Recognition of a peroxiredoxin by a helical minibinder

The target was a peroxiredoxin from Planctomycetia, possibly one domain of the full protein. All structures here were computed, and every effect on binding came from calculation rather than experiment.

Target sequence: MNPNASLAPRDSLIPLGAQAPDFVLDTQTRGQTWRLSDHLKSGEAVLSFFPFAFTGVCTSEMQCITAELERLGDRQAQAVGISGDSGPALKAWADQLGLRHTLLSDAHRSVCRAYGLYWPELNVAWRGTVVVGANGRVRWAQKRQIPAAFNPDELLAALA

Starting design: QSELERELRRLIAQLRAEYDELVDLARNMKSPEGERAFEEKREEQDARLEQILELIERIREEQ

Folding the sequences together gives this model.
Amino acid sequence: MNPNASLAPRDSLIPLGAQAPDFVLDTQTRGQTWRLSDHLKSGEAVLSFFPFAFTGVCTSEMQCITAELERLGDRQAQAVGISGDSGPALKAWADQLGLRHTLLSDAHRSVCRAYGLYWPELNVAWRGTVVVGANGRVRWAQKRQIPAAFNPDELLAALA
Amino acid sequence: QSELERELRRLIAQLRAEYDELVDLARNMKSPEGERAFEEKREEQDARLEQILELIERIREEQ
């Protein structure tokens, strides 16, 4: 069952000010789900899309996010990583790296498609980050070249 | 052109097969030998992705 099947795909990155599509995904923890609208009740969401667990650039990005969790929390922001990887794969990766933030399994690719971050050739998410404000609207969004990790200074500035 | 596209499909299939092995190694990694096998496979995965990116660029340039 795909609870996100009704989400409309985009051909390009979701624009600033757009209403962020709500979604629900399984986390890396078996039996646990994550719904965007639930978490917006307590602040902002940083949605960090990536193509593959375990690769060098993806690893650097997730380690950087985990290292910045206190600063994100100070700004009432929660970060999640999102890829098409299975929950068990994401769990193994998180355990290996000591990641402390939530990873979400976009198994049907409905969420990355809805945010304009779908890579058709490999059927995975592109690399990109979207900040959704507590009002449900996109405050910041960046689509990056596949080998380019996100810049934490840019993200933290966008959260100010 | 069609040769480049066939090669791209081959590389993607190979990447997917290698990724399945990588996940398996990561989930069962309990020894120094397992850690070395995982790192070796991870490096192969990174290299395959670079090959795929280069090929996609070549295909775009030929359009």
């Amino acid at each position: 069952m795909n609870p996100n099947a009704s989400l409309a795909p985009r051909d390009s990155l979701i624009p600033l000010g757009a209403q962020a599509p709500d979604f629900v995904l399984d986390t890396q923890t078996r039996g646990q789900t994550w719904r965007l609208s639930d978490h917006l009740k307590s602040g902002e969401a940083v949605l960090s899309f990536f193509p593959f667990a375990f690769t060098g650039v993806c690893t650097s990005e997730m380690q950087c996010i985990t290292a910045e969790l206190e600063r994100l929390g100070d700004r009432q922001a929660q970060a999640v990583g999102i890829s098409g990887d299975s929950g068990p794969a994401l769990k193994a990766w998180a355990d290996q790296l000591g990641l402390r933030h939530t990873l979400l399994s976009d198994a049907h690719r409905s969420v990355c498609r809805a945010y304009g971050l779908y890579w058709p050739e490999l059927n995975v998410a592109w690399r990109g980050t979207v900040v959704v404000g507590a009002n449900g609207r996109v405050r910041w969004a960046q689509k990056r070249q596949i080998p380019a990790a996100f810049n934490p200074d840019e993200l933290l500035a966008a959260l100010a | 052109q069609s040769e480049l596209e066939r090669e791209l499909r081959r590389l993607i299939a190979q990447l997917r097969a290698e990724y399945d092995e990588l996940v398996d190694l990561a989930r069962n990694m309990k020894s120094p030998e397992g850690e070395r096998a995982f790192e070796e496979k991870r490096e192969e995965q990174d290299a395959r992705l670079e090959q795929i990116l280069e090929l996609i660029e070549r295909i775009r340039e030929e359009q």

The 63-residue binder laid two helices across a site formed largely by loops. From helix 1, its L15 and Y19 met target F52, while Y19, L22, V23 and A26 gathered around target F54. From helix 2, F38 and R42 also touched F54, and L49 and L53 rested on target W119. Hydrogen bonds ran from binder R16, Y19 and D46 to the target's L122 backbone, D85 and G56 backbone, respectively. Each mutant was made from the best design so far, called the parent sequence, and compared with it.

1. The edit Y19Q replaced a helix 1 tyrosine that lay against target F52, F54 and D85 and hydrogen-bonded to D85. With Y19Q, binding was predicted to come out stronger than for the parent sequence, and the edit was kept. Glutamine gave up F52 but retained F54 and the D85 bond, and added a hydrogen bond to the target's A53 backbone. Elsewhere, binder Q45 settled on target T55, and binder R16 came near the like-charged target R109. The amide, able to donate and accept hydrogen bonds, probably suited this partly polar spot better than a ring.

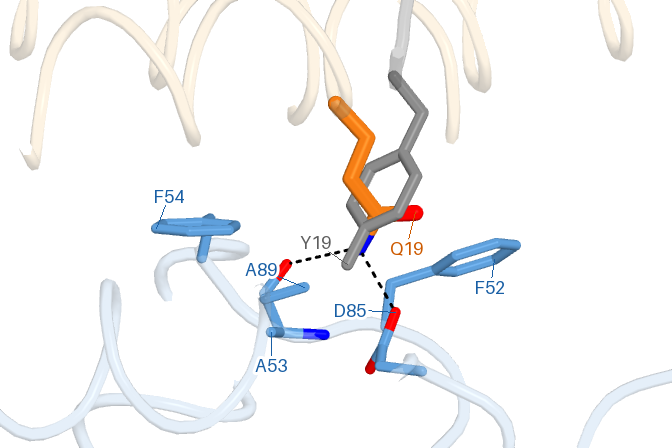
Y19Q is shown among target F52, A53, F54 and D85, with the old side chain gray, the new one orange and the target's residues blue. Here and below, any dashes link polar atoms that lie close in one sampled model; a bond that most other predictions lack is treated as absent in the text.

2. R42F put a ring in place of a helix 2 arginine that leaned on target F54. Its predicted effect on binding was strongly unfavorable. No reliable pose emerged, leaving no contacts to explain the loss.

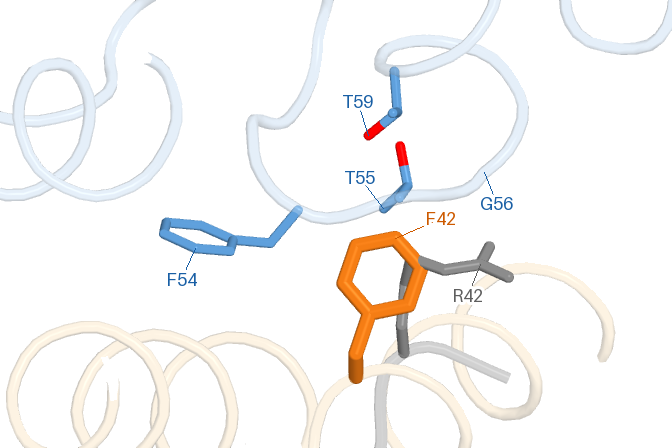
R42F is shown beside target F54, T55 and G56.

3. Q45I exchanged the helix 2 glutamine resting on target T55 for isoleucine. The calculation placed this mutant far below the parent sequence, without a dependable binding arrangement. A branched hydrocarbon may have been a poor neighbor for the threonine hydroxyl and the loop's polar backbone.

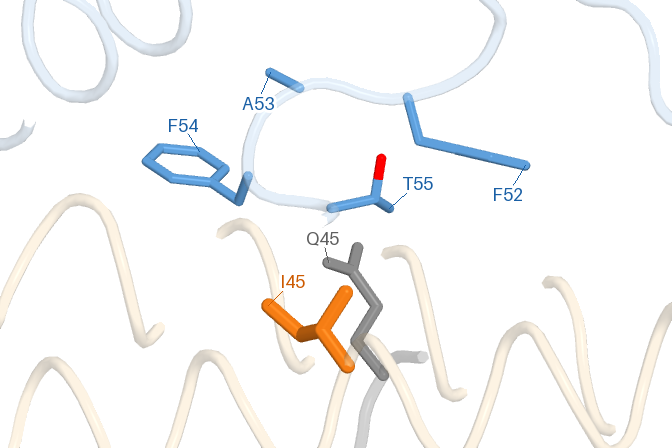
Q45I is shown near target A53, F54 and T55.

4. M29N and F38Q were made together. M29, in the binder's connecting loop, had touched target Q96, and F38, in helix 2, had touched both F54 and Q96. If tested, the mutant would be expected to fall behind the parent sequence. N29 made no lasting contact, and Q38 hydrogen-bonded to Q96 but left F54, while binder Q19 picked up target F52. The new bond apparently did not repay the lost nonpolar packing, though the cost could not be divided between the edits.

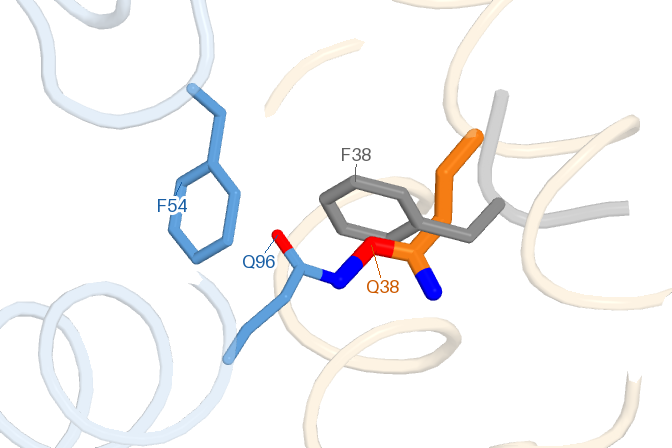
F38Q is shown with target F54 and Q96.

5. F38Y and L49F altered two helix 2 residues: the phenylalanine against target F54 and Q96, and a leucine that now touched only W119. With this pair, modelled binding came out stronger than for the parent sequence, and both edits were carried forward. Y38 preserved the ring's packing and added a hydrogen bond to Q96. F49 spread across target F52, W119 and I146. Either the added hydroxyl or the broader hydrophobic contact could have supplied the gain.

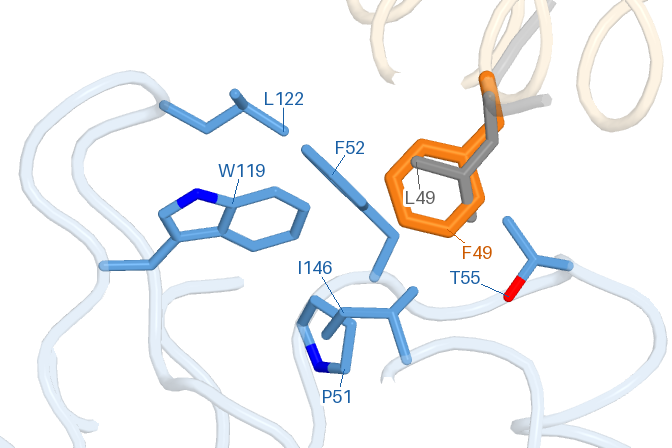
L49F is shown among target F52, T55, W119 and I146.

6. R42F was made in the new parent sequence, where the arginine still lay on target F54. The computed effect on binding was unfavorable. F42 covered target F54, T55 and G56, binder Q45 bonded to the F54 backbone, and binder F49 reached T55. However, Q19 lost its packing on F54, and Q45 and D46 lost theirs on T55. The ring seemed to gain its contacts at its neighbors' expense.

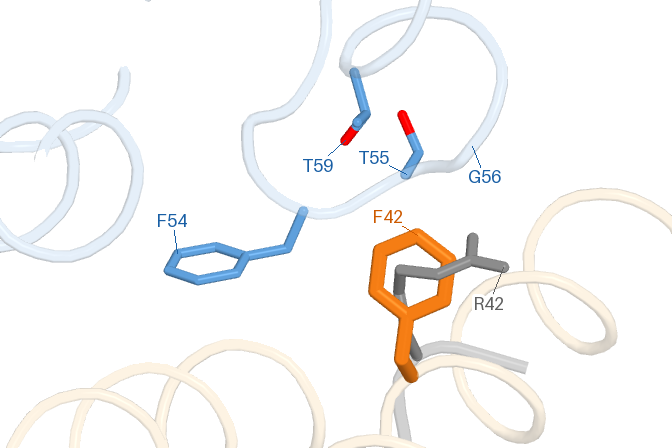
R42F is shown alongside target F54, T55 and G56.

7. R42P and L53V changed the arginine on target F54 and a helix 2 leucine on target W119 and I146. Modelling put the mutant far below the parent sequence and found no trustworthy pose. Proline lacks the backbone NH that a helix needs, and valine has less reach than leucine, so either edit might have been responsible.

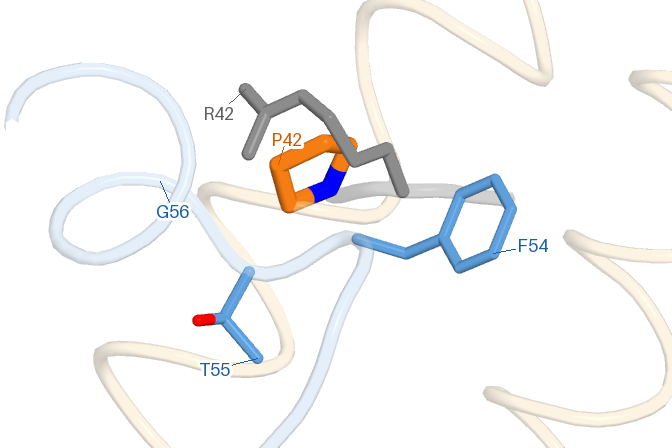
R42P is shown near target F54, T55 and G56.

8. Y38A removed the ring that packed on target F54 and Q96 and bonded to Q96, while I52V shortened a helix 2 residue touching target L122. In a test, this mutant would be expected to trail the parent sequence by a wide margin. The complex could not be modelled with confidence. Both edits removed nonpolar surface, and the ring was the larger loss, but their effects were not separated.

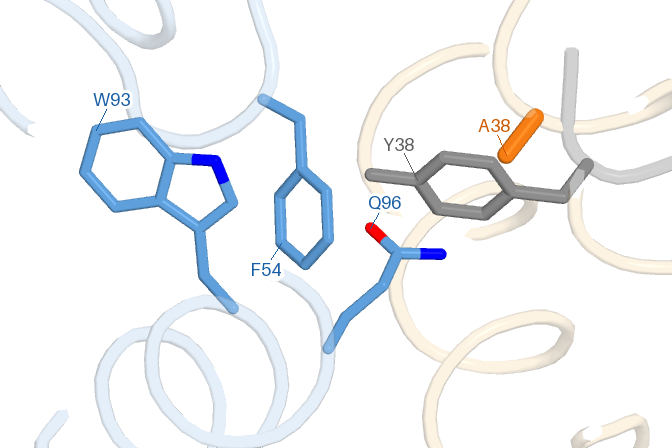
Y38A is shown with target F54, W93 and Q96.

9. Q45R lengthened the glutamine on target T55 and gave it a positive charge. With Q45R, predicted binding was much weaker than for the parent sequence. The arginine bonded to the target's F54 backbone, and binder A26 gained contact with F54. Yet Q19 lost its packing on F54, and D46 lost both T55 and its bond to the G56 backbone. Taken with Q45I, this suggested that the position suited a neutral, polar side chain of moderate length.

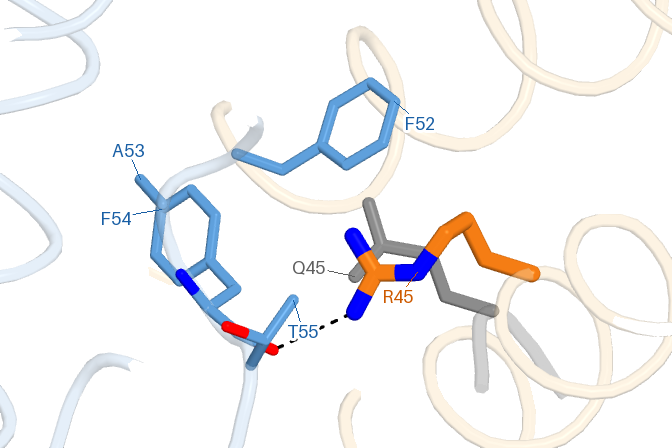
Q45R is shown beside target A53, F54 and T55.

10. V23Y enlarged a helix 1 valine that sat against target F54 and A89. The effect on binding was calculated to be unfavorable. Y23 lay along the target helix bearing P88, A89 and A92 but no longer touched F54, and binder F49 gained T55. The ring was probably too large for the valine's niche, and the surface it found was a poor substitute for F54.

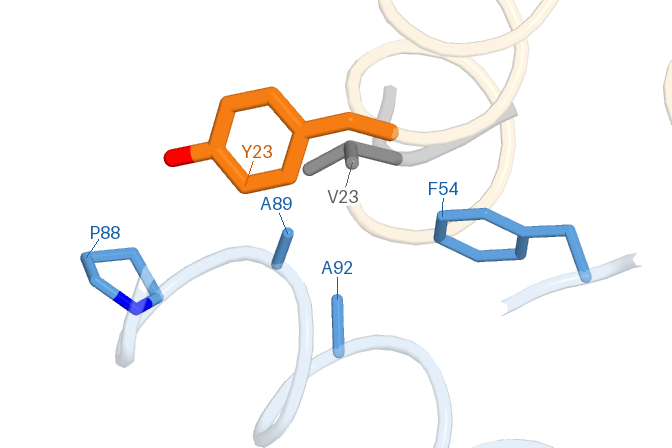
V23Y is shown among target F54, P88, A89 and A92.

11. Y38K replaced only the tyrosine that packed on target F54 and Q96 and hydrogen-bonded to the latter. Computation ranked the mutant far below the parent sequence, with no convincing pose. Lysine offered a flexible chain and a charge where a flat ring had been. Every mutant lacking a ring here had fared worse, consistent with a need for aromatic packing on F54.

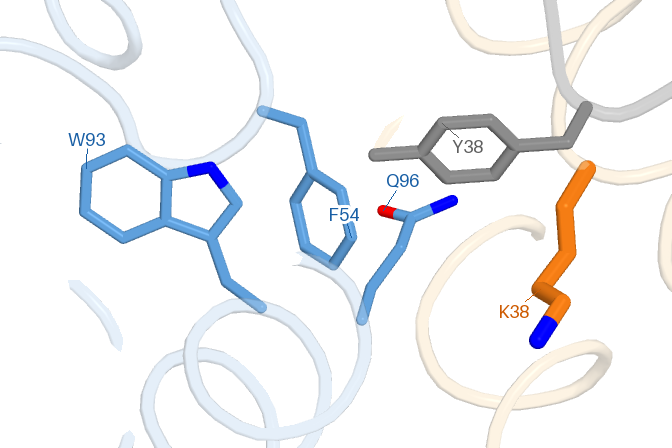
Y38K is shown near target F54, W93 and Q96.

12. L22N swapped a helix 1 leucine on target F54 for a polar residue of similar size. If made, the mutant would be expected to lag far behind the parent sequence. Its placement on the target was uncertain. Asparagine presumably gave the phenyl ring poor nonpolar cover, and it also favors helices less than leucine does.

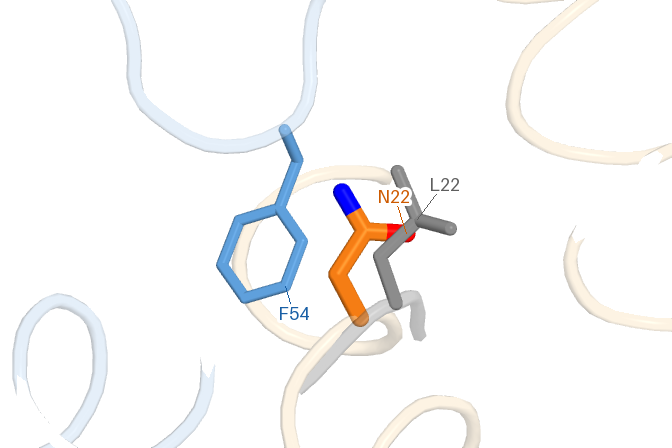
L22N is shown with target F54.

13. F49D put a carboxylate in place of the ring spanning target F52, W119 and I146. With F49D, computed binding came out far weaker than for the parent sequence, and no pose was well supported. Burying a short, charged side chain in this hydrophobic patch would likely have cost it its water without supplying a partner.

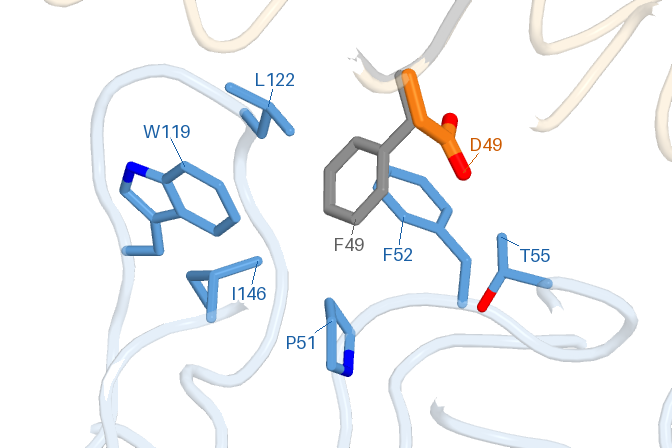
F49D, laid onto the parent's pose, is shown among target F52, W119 and I146.

14. F49I replaced the same ring on target F52, W119 and I146 with a branched aliphatic side chain. The predicted effect on binding was unfavorable. I49 touched F52 and T55 but reached neither W119 nor I146. Hydrophobic character evidently preserved a pose, while bridging the whole patch seemed to need phenylalanine's length and breadth.

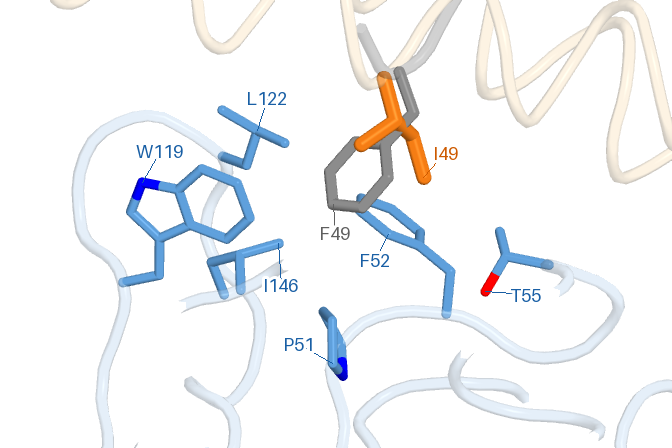
F49I is shown among target F52, T55, W119 and I146.

15. L22D introduced a negative charge at the leucine lying on target F54. The model placed this mutant far below the parent sequence and yielded no credible complex. Aspartate and asparagine thus fared alike, suggesting that the trouble lay less in charge than in losing a nonpolar, helix-favoring residue.

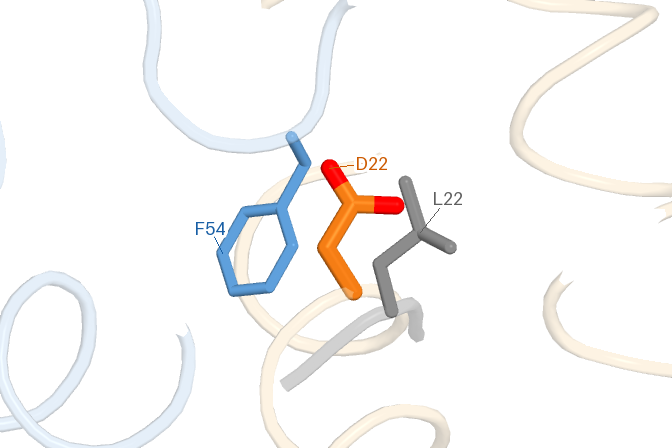
L22D is shown beside target F54.

16. I12T made a helix 1 residue touching target L122 smaller and more polar. If tested, the mutant would be expected to come out ahead of the parent sequence, and the edit was retained. T12 still packed on L122, and binder F49 extended its contact to target T55. Threonine kept the branched shape and may have allowed a small resettling, but the contacts did not clearly explain the gain, since F49 had also reached T55 in less favorable mutants.

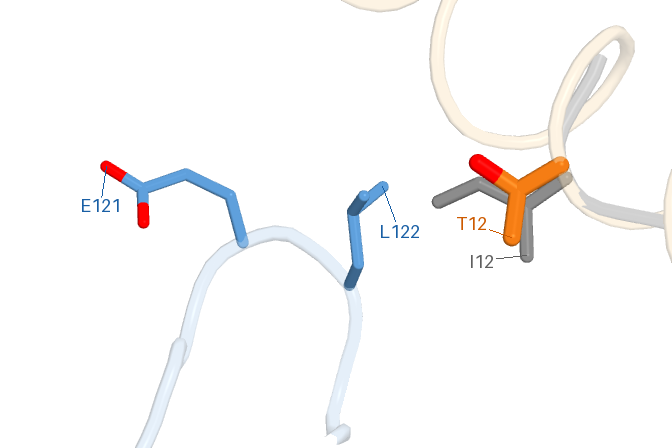
I12T is shown near target E121 and L122.

17. L15F enlarged a helix 1 leucine on target F52, and E50H changed a helix 2 glutamate with no regular target contact. With both edits, binding was predicted to be weaker than for the parent sequence. F15 kept F52 and added T55, while H50 stayed clear of the target. The contacts offered no explanation, and neither edit could be singled out.

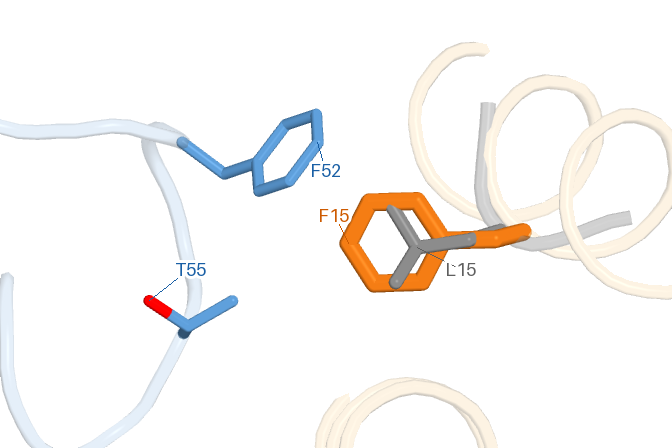
L15F is shown with target F52 and T55.

18. L15F, at the leucine on target F52, was next combined with R60A, which removed a helix 2 arginine that only grazed target E121. The modelled effect on binding was strongly unfavorable. F15 remained on F52, and A60 had no stable contact. Farther away, binder Q19 lost its packing on target F54, and binder A26 and M29 left target Q96. The ring may have shifted helix 1, but L15F was never tried alone, and losing the arginine's charge near E121 could also have mattered.

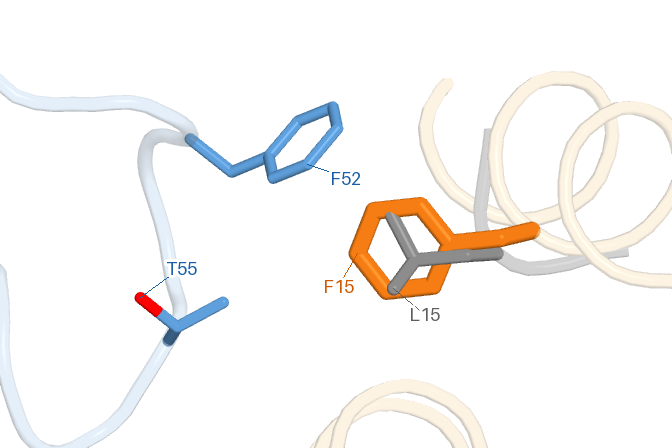
L15F is shown beside target F52 and T55.

19. R42F was made in the parent sequence carrying T12, where the arginine merely brushed target F54, T55 and G56. The calculation set the mutant far below the parent sequence. F42 packed against those residues and binder Q45 bonded to the F54 backbone, but binder A26 lost target Q96 and binder D46 lost its packing on T55. Phenylalanine had now been disfavored here in three backgrounds, perhaps because a rigid ring disturbed neighbors that a flexible arginine accommodated.

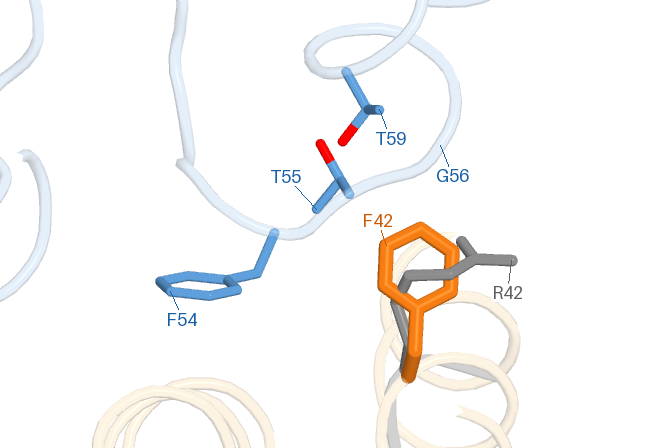
R42F is shown against target F54, T55 and G56.

The best design was the mutant from paragraph 16, carrying I12T, Y19Q, F38Y and L49F. It was predicted to bind far better than the starting design, with a confidently modelled interface.

Final design: QSELERELRRLTAQLRAEQDELVDLARNMKSPEGERAYEEKREEQDARFEQILELIERIREEQ

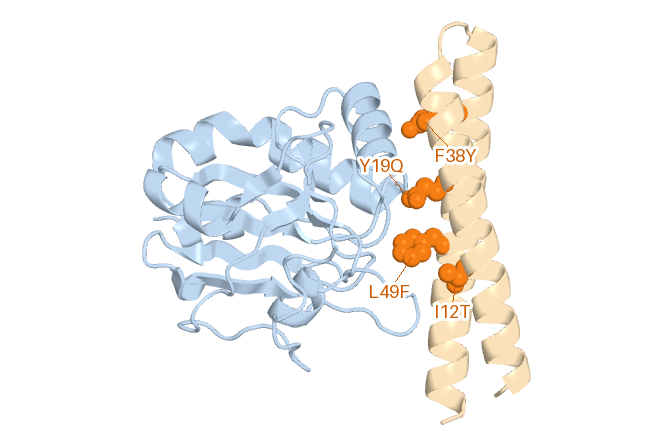
The whole final complex is shown with the target pale blue, the binder pale orange and the side chains that differ from the start as orange spheres.

The predictions favored a binder that covered two hydrophobic areas of this target. Target F54 was best enclosed by leucine at binder position 22, a compact valine at 23 and an aromatic ring at 38, where tyrosine could also bond to Q96. The patch of target F52, W119 and I146 was best spanned by phenylalanine at 49, flanked by L15 and L53. At target L122, threonine was preferred to isoleucine at position 12.

Around these areas, the predictions favored polar side chains matched to the target's loops: glutamine at 19 for D85 and the A53 backbone, and glutamine at 45 for T55, with the binder's original D46 and R16 bonding to the G56 and L122 backbone. They disfavored short polar residues at 22, a charge in place of the ring at 38 or 49, isoleucine at 49, isoleucine or arginine at 45, and added rings at 23 or 42. New contacts were generally predicted to be a poor trade when they displaced existing ones on F54 and its neighbors.